A binder for this target faces a mixed surface. Greasy strand residues form a patch that rewards large, well-packed side chains, but acidic residues, a lysine and exposed stretches of backbone lie around it, and these ask for charge and hydrogen bonds. Each binder residue must suit its own small neighbourhood. The target is an AraC-type arabinose-binding/dimerisation domain-containing protein from Balneolales, and the binder is a nanobody, a single antibody domain that makes contact mainly through three loops, CDR1, CDR2 and CDR3. Everything here is computed, not measured: models supplied the structures, and the effects on binding were predicted from those modelled interfaces.

Target sequence: MAVRCEITYPSGDQFPERGILSETVHKNDHTALVVMHLAPGEELNEHTSKFPVWIQTMDGQGVLKTPTEEHEMRPGTWIFLNPSEEHAVYPSGDRILRFALVIMK

Starting nanobody sequence: EVQLVESGGGLVQAGESLRLSCAASGSISNFWEAGWYRQPPGKQREGVAAISSRGRTYYAESVKGRFAISKANAKNTVYLQMNSLRPEDTAVYYCKVLYNYENYWGQGTQVTVSS

Residues are numbered sequentially along each chain. In the starting model, the binder's Trp32 (CDR1) and Tyr101 (CDR3) cover the target's Met36, Leu44 and His47, while binder Leu98 (CDR3) sits on target Ile20, Leu21 and Ser22. Binder CDR2 faces the polar side, where Arg54 pairs with target Glu43. Each round changes the reference, the best design so far, and a change is kept only if it is predicted to improve binding.

The first round makes two changes to the binder, Tyr58Glu in CDR2 and Leu98Tyr in CDR3. Together they are predicted to impair binding severely. Tyr58 had packed on target Arg18 and Gly19 and hydrogen-bonded to Glu42, and Leu98 had filled its greasy spot. Neither replacement is placed reliably by the model. One likely factor is that Glu58 brings negative charge close to the target's own Glu42. The reference stays as it was.

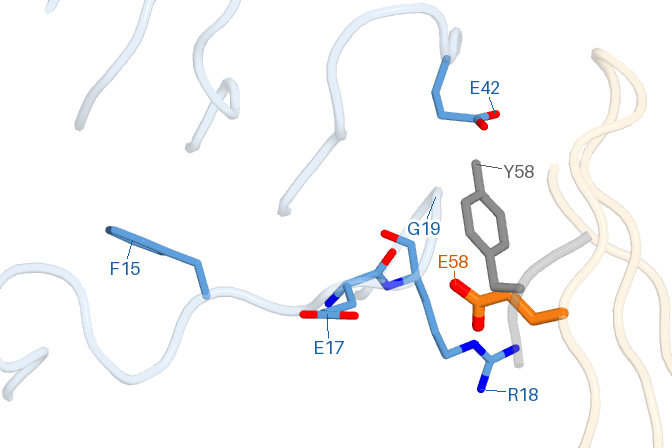
Binder change Tyr58Glu, old side chain gray and new one orange, with target Phe15, Glu17, Arg18, Gly19 and Glu42 in blue. In every panel, a dashed line is a polar contact in that particular model; the text counts only contacts that most of the models share.

The next round changes Asn103Asp, in CDR3, and is predicted to improve binding. The Asn103 side chain had hydrogen-bonded to the backbone of target Ser22, whereas Asp103 makes only slight contact there. The contacts therefore do not explain the gain. Asp103 joins the reference.

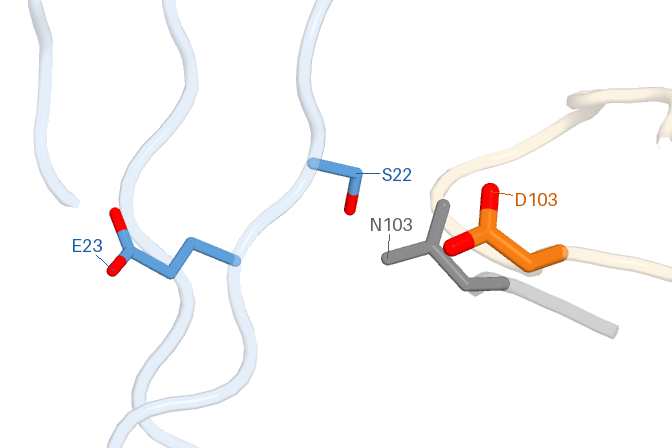
Binder change Asn103Asp beside target Ser22 and Glu23.

Three changes follow at once: Arg56His and Tyr59Asn in CDR2, and Tyr101Trp in CDR3. The set is predicted to impair binding by a wide margin. Trp101 keeps the greasy contacts of Tyr101 and even adds target Ile55, His87 and Ile103, but its hydrogen bond moves from His47 to Ser49. His56 gives up the backbone of target Pro40 for Glu42, and Asn59 loses a backbone-to-backbone hydrogen bond with Pro16. More packing evidently does not make up for the rest, though which change costs most is unclear. The reference is unchanged.

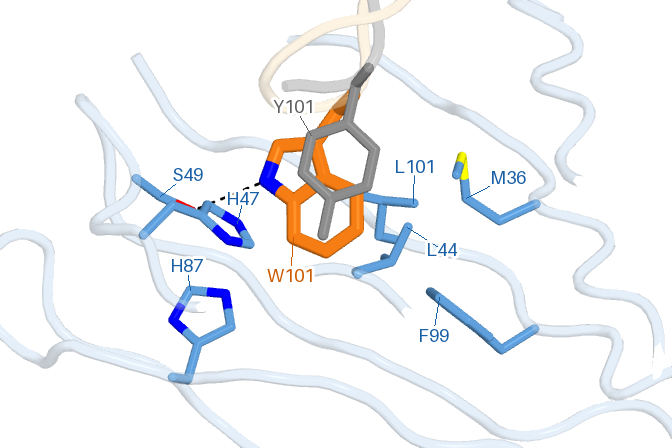
Binder change Tyr101Trp among target Met36, Leu44, His47, Ser49, His87, Phe99 and Leu101.

Now Arg56Ser, Tyr99Arg and Tyr101Asn are made together, and binding is predicted to be greatly impaired. Asn101 keeps the backbone hydrogen bond to target Ser22 but packs only on Leu101, losing Met36, Leu44, His47 and Phe99. A small polar side chain probably leaves much of that patch uncovered. Arg99 finds no steady partner, and Ser56 reaches Glu42. The changes are dropped.

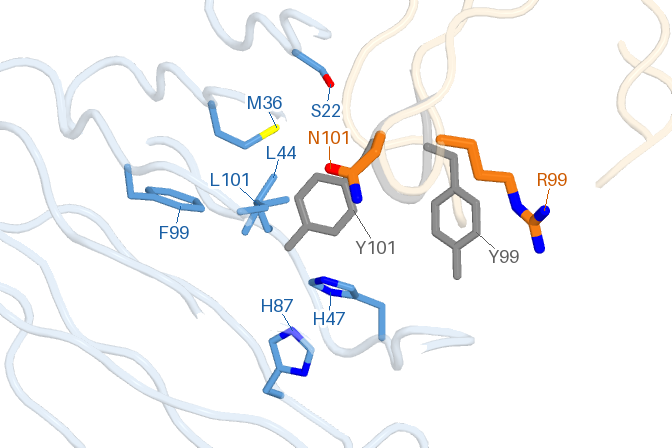
Binder changes Tyr101Asn and Tyr99Arg near target Ser22, Met36, Leu44, His47, His87, Phe99 and Leu101.

Glu33Ser in CDR1 is paired with Ser52Asp in CDR2, and the pair is predicted to impair binding strongly. Glu33 had packed on target Arg18, Gly19 and Ile20 and hydrogen-bonded to the backbone of the latter two, while Ser52 had hydrogen-bonded to Glu42. Neither new residue has a dependable position in the model. Asp52 may suffer from charge repulsion with target Glu42. The reference holds.

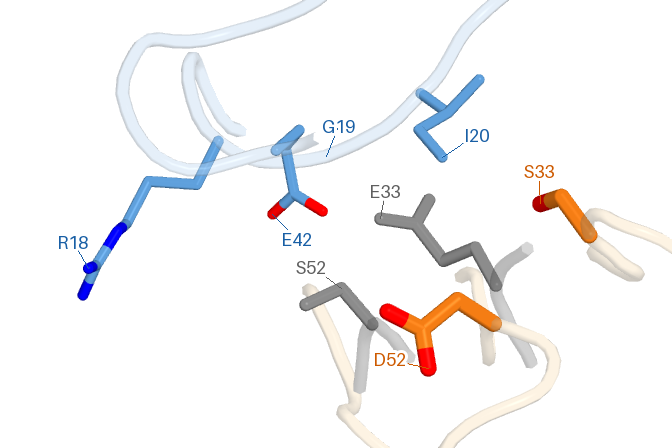
Binder changes Glu33Ser and Ser52Asp near target Arg18, Gly19, Ile20 and Glu42.

Trp32Ser, tested alone, is predicted to impair binding severely. Trp32 had packed on target Met36, Leu44 and His47; Ser32 only grazes Ile20 and Leu44. Binder Arg56 gains a salt bridge with Glu42, but Leu98 loses its packing on Ile20 and Tyr101 its backbone hydrogen bond to Ser22. The simplest inference is that serine is too small to cover this greasy surface. Trp32 remains.

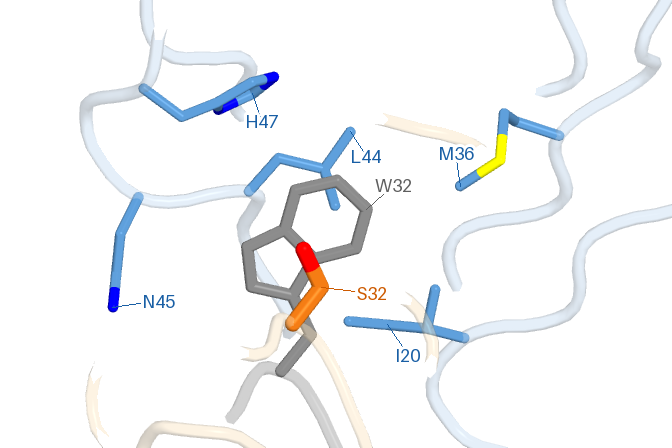
Binder change Trp32Ser near target Ile20, Met36, Leu44, Asn45 and His47.

Glu33Leu and Arg54Tyr are combined next, and they are predicted to impair binding, though less drastically than the serine at position 32. Leu33 packs on target Pro16 but makes none of Glu33's backbone hydrogen bonds. Tyr54 still packs on Glu43, yet without a positive charge it cannot keep the salt bridge, which may be part of the cost. Neither change is kept.

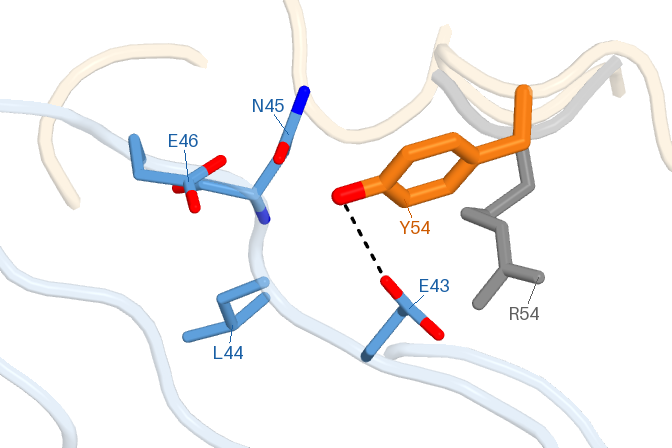
Binder change Arg54Tyr, with the old binder laid onto the new pose, near target Glu43, Leu44, Asn45 and Glu46.

Tyr59Asn, seen earlier in a group, is now made alone, and it is predicted to impair binding greatly. The backbone-to-backbone hydrogen bond with target Pro16 disappears, and Asn59 has no steady contact of its own. Binder Arg54 and Arg56 both gain contacts with Glu42, so the contact changes only partly account for so large a loss. Tyr59 stays.

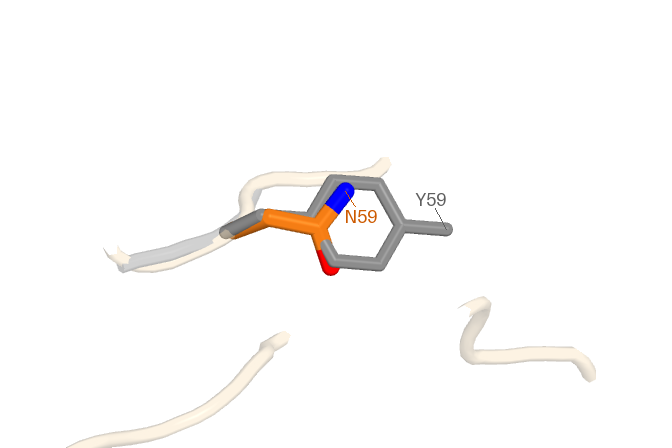
Binder change Tyr59Asn, with the old binder laid onto the new pose and no target residue close enough to be drawn.

Ser52Pro is also made alone and is likewise predicted to impair binding severely. Ser52 had hydrogen-bonded to target Glu42. Proline's side chain has no polar group to replace that bond, which probably contributes, and the model gives Pro52 no trustworthy placement. Ser52 is retained.

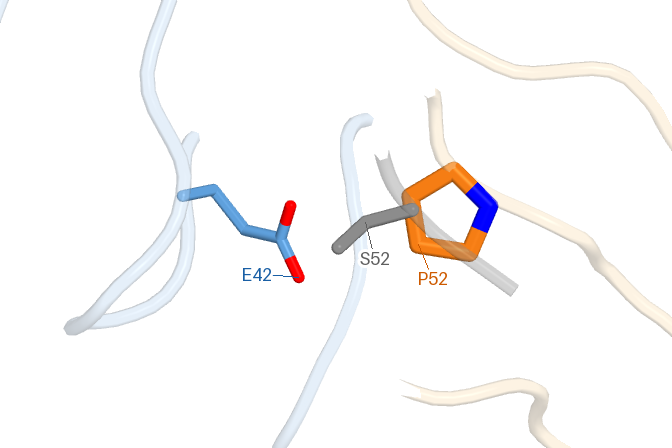
Binder change Ser52Pro near target Glu42.

With Tyr58Asn as the only change, binding is again predicted to be strongly impaired. In the current reference, Tyr58 packs on target Glu17, Arg18, Gly19 and Glu42 and hydrogen-bonds to Glu42; Asn58 packs on Arg18 alone. Asparagine is polar but small, so it likely covers too little. Binder Glu33 and Tyr37 also lose hydrogen bonds, to Gly19 and Arg18. The reference does not move.

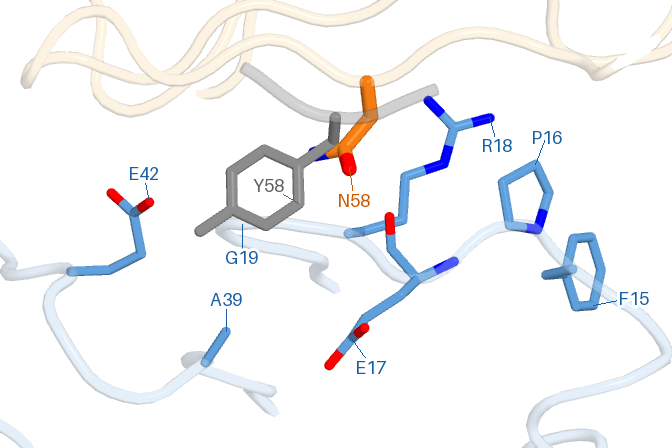
Binder change Tyr58Asn near target Phe15, Pro16, Glu17, Arg18, Gly19, Ala39 and Glu42.

Arg54Gly removes a whole side chain and is predicted to impair binding greatly. Arg54 had paired with target Glu43 and hydrogen-bonded to the backbone of Gly41. Glycine has no side chain with which to do either, a plausible reason for the loss. Arg54 is kept.

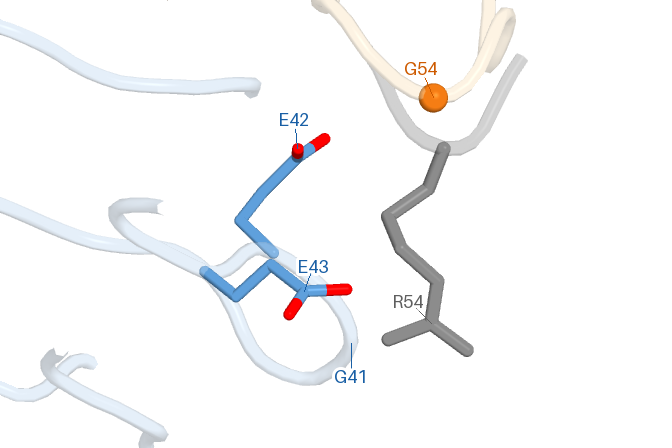
Binder change Arg54Gly near target Gly41, Glu42 and Glu43.

Trp32Phe and Tyr58Gln come together, and they are predicted to impair binding severely. Phe32 still packs on target Leu44 and His47 but not Met36. Gln58 hydrogen-bonds to the backbone of Arg18 and packs there, but loses Glu17, Gly19 and Glu42. Both side chains are smaller than those they replace, which may explain the lost coverage; their separate costs are unknown. Neither is adopted.

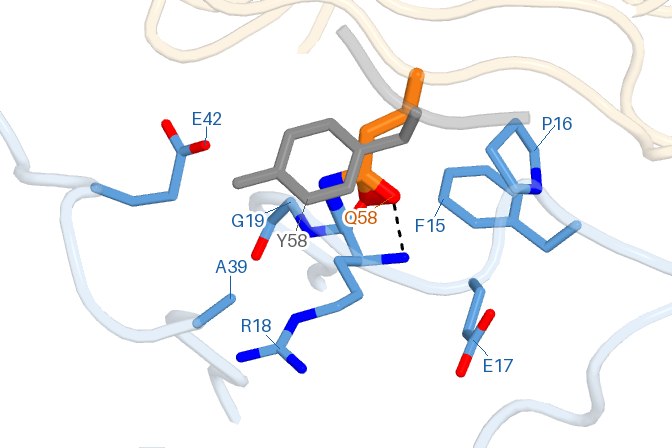
Binder change Tyr58Gln near target Phe15, Pro16, Glu17, Arg18, Gly19, Ala39 and Glu42.

Tyr58Val, Tyr101Gln and Asp103His form the next set, which is predicted to impair binding by a large margin. None of the three new side chains is placed with confidence. The set gives up two aromatic residues at once, and that is the likeliest source of trouble. The reference survives intact.

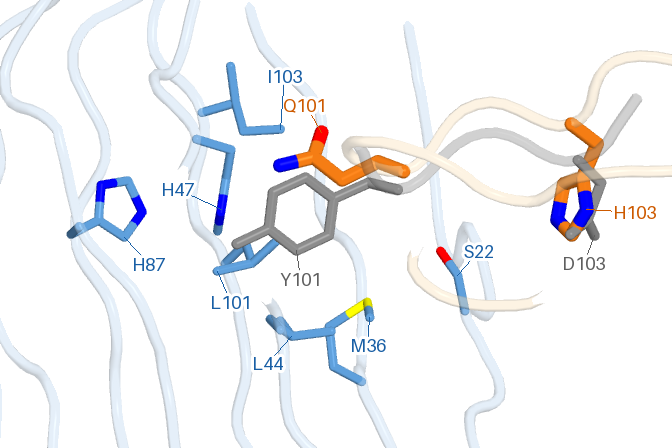
Binder changes Tyr101Gln and Asp103His near target Ser22, Met36, Leu44, His47, His87, Leu101 and Ile103.

Glu33Met is made with Arg56Ser, and the pair is predicted to improve binding. Met33 gives up Glu33's hydrogen bonds to the target backbone and packs on Pro16, Gly19 and Ile20. An uncharged, greasy side chain plausibly suits that surface better. Ser56 exchanges Arg56's contacts with Pro40 and Gly41 for a hydrogen bond to Glu42, and binder Tyr37 and Ala50 now pack on Phe15. The credit cannot be divided, but both changes enter the reference.

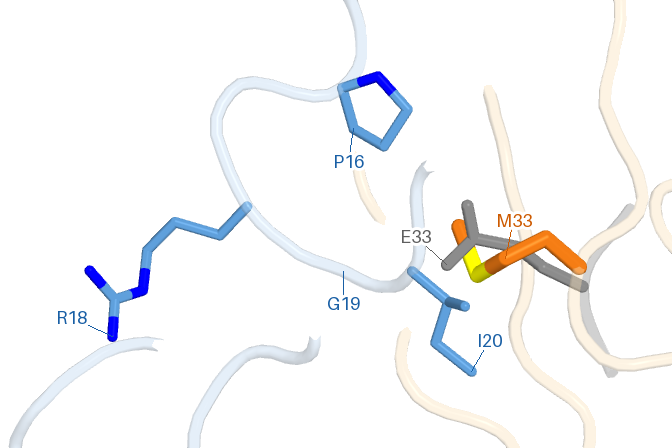
Binder change Glu33Met near target Pro16, Arg18, Gly19 and Ile20.

Ala34Val arrives with Ser56Arg and Asp103Asn, the last two restoring the starting residues. The trio is predicted to improve binding. Arg56 regains its hydrogen bond to the backbone of target Pro40 and its packing on Gly41, Asn103 regains its bond to the backbone of Ser22, and binder Glu102 forms a salt bridge with Lys27. These recovered polar contacts may help. Val34 has no steady contact with the target, so any share it has is unexplained. All three are carried forward.

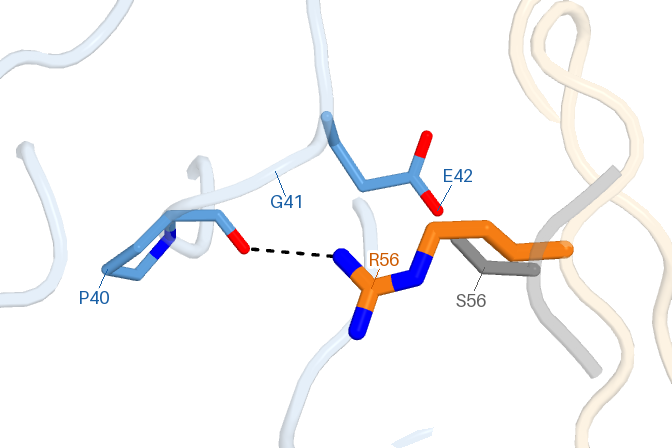
Binder change Ser56Arg near target Pro40, Gly41 and Glu42.

Arg56Glu, alone, is predicted to impair binding, though not drastically. Arg56's contacts with Pro40 and Gly41 give way to packing on target Glu42, where two like charges probably sit uncomfortably close. Binder Met33 also loses Gly19. Arg56 stays.

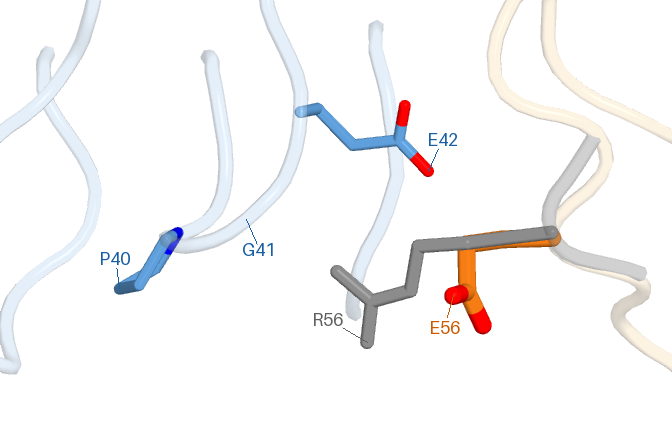
Binder change Arg56Glu near target Pro40, Gly41 and Glu42.

Asn30Leu in CDR1 is combined with Ala50Arg and Ser52Thr in CDR2, and the result is predicted to impair binding severely. Arg50 gains a salt bridge with target Asp13, and Thr52 keeps the hydrogen bond to Glu42 while packing more widely. Yet Met33 loses Pro16 and Gly19, and Trp32 loses a hydrogen bond to Asn45. The much bulkier Arg50 may disturb its neighbours, but the set does not show which change is to blame. None is kept.

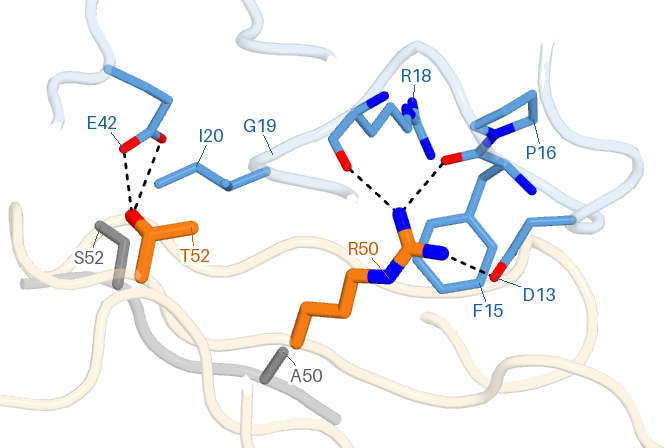
Binder changes Ala50Arg and Ser52Thr near target Asp13, Phe15, Pro16, Arg18, Gly19, Ile20 and Glu42.

The best design is therefore the reference that gained Val34, Arg56 and Asn103. It differs from the starting nanobody only by Glu33Met and Ala34Val, and it is predicted to bind far better.

Final nanobody sequence: EVQLVESGGGLVQAGESLRLSCAASGSISNFWMVGWYRQPPGKQREGVAAISSRGRTYYAESVKGRFAISKANAKNTVYLQMNSLRPEDTAVYYCKVLYNYENYWGQGTQVTVSS

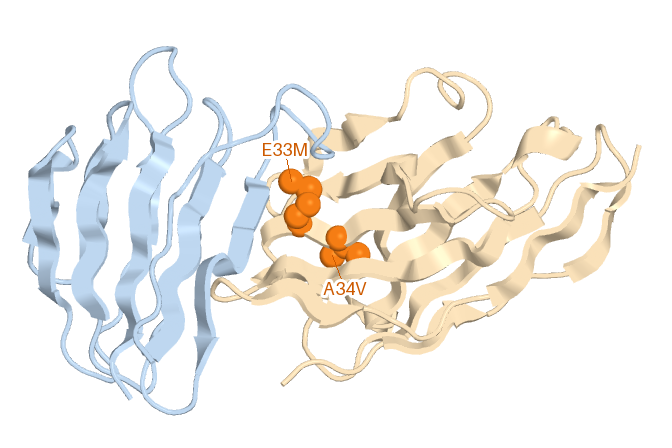
The whole final complex, target pale blue and binder pale orange, with the side chains that differ from the start, Met33 and Val34, as orange spheres.

The predictions favor a binder that meets each part of this target on its own terms. Over target Met36, Leu44 and His47 they favor large aromatics: Trp32, where serine alone is costly, and Tyr101, whose replacements failed only in groups, even when tryptophan packed more widely. Leu98 suits Ile20 and Leu21, though its one replacement was also tested in company. Near Pro16, Gly19 and Ile20, methionine at position 33 looks better than glutamate; Met33 and Val34 together account for the overall gain, but their shares are unknown.

On the acidic side, Arg54 should keep its charge for Glu43, and Ser52 its hydrogen bond to Glu42. Tyr58 combines breadth with polarity, and asparagine is a poor substitute there, as it is for Tyr59. Arginine at position 56 is favored over glutamate, while serine's effect there remains unsettled. So does the choice at position 103, where aspartate helped alone but asparagine returned in an improving group. Above all, the predictions advise against adding negative charge near Glu42 and against shrinking the side chains that cover the greasy patch.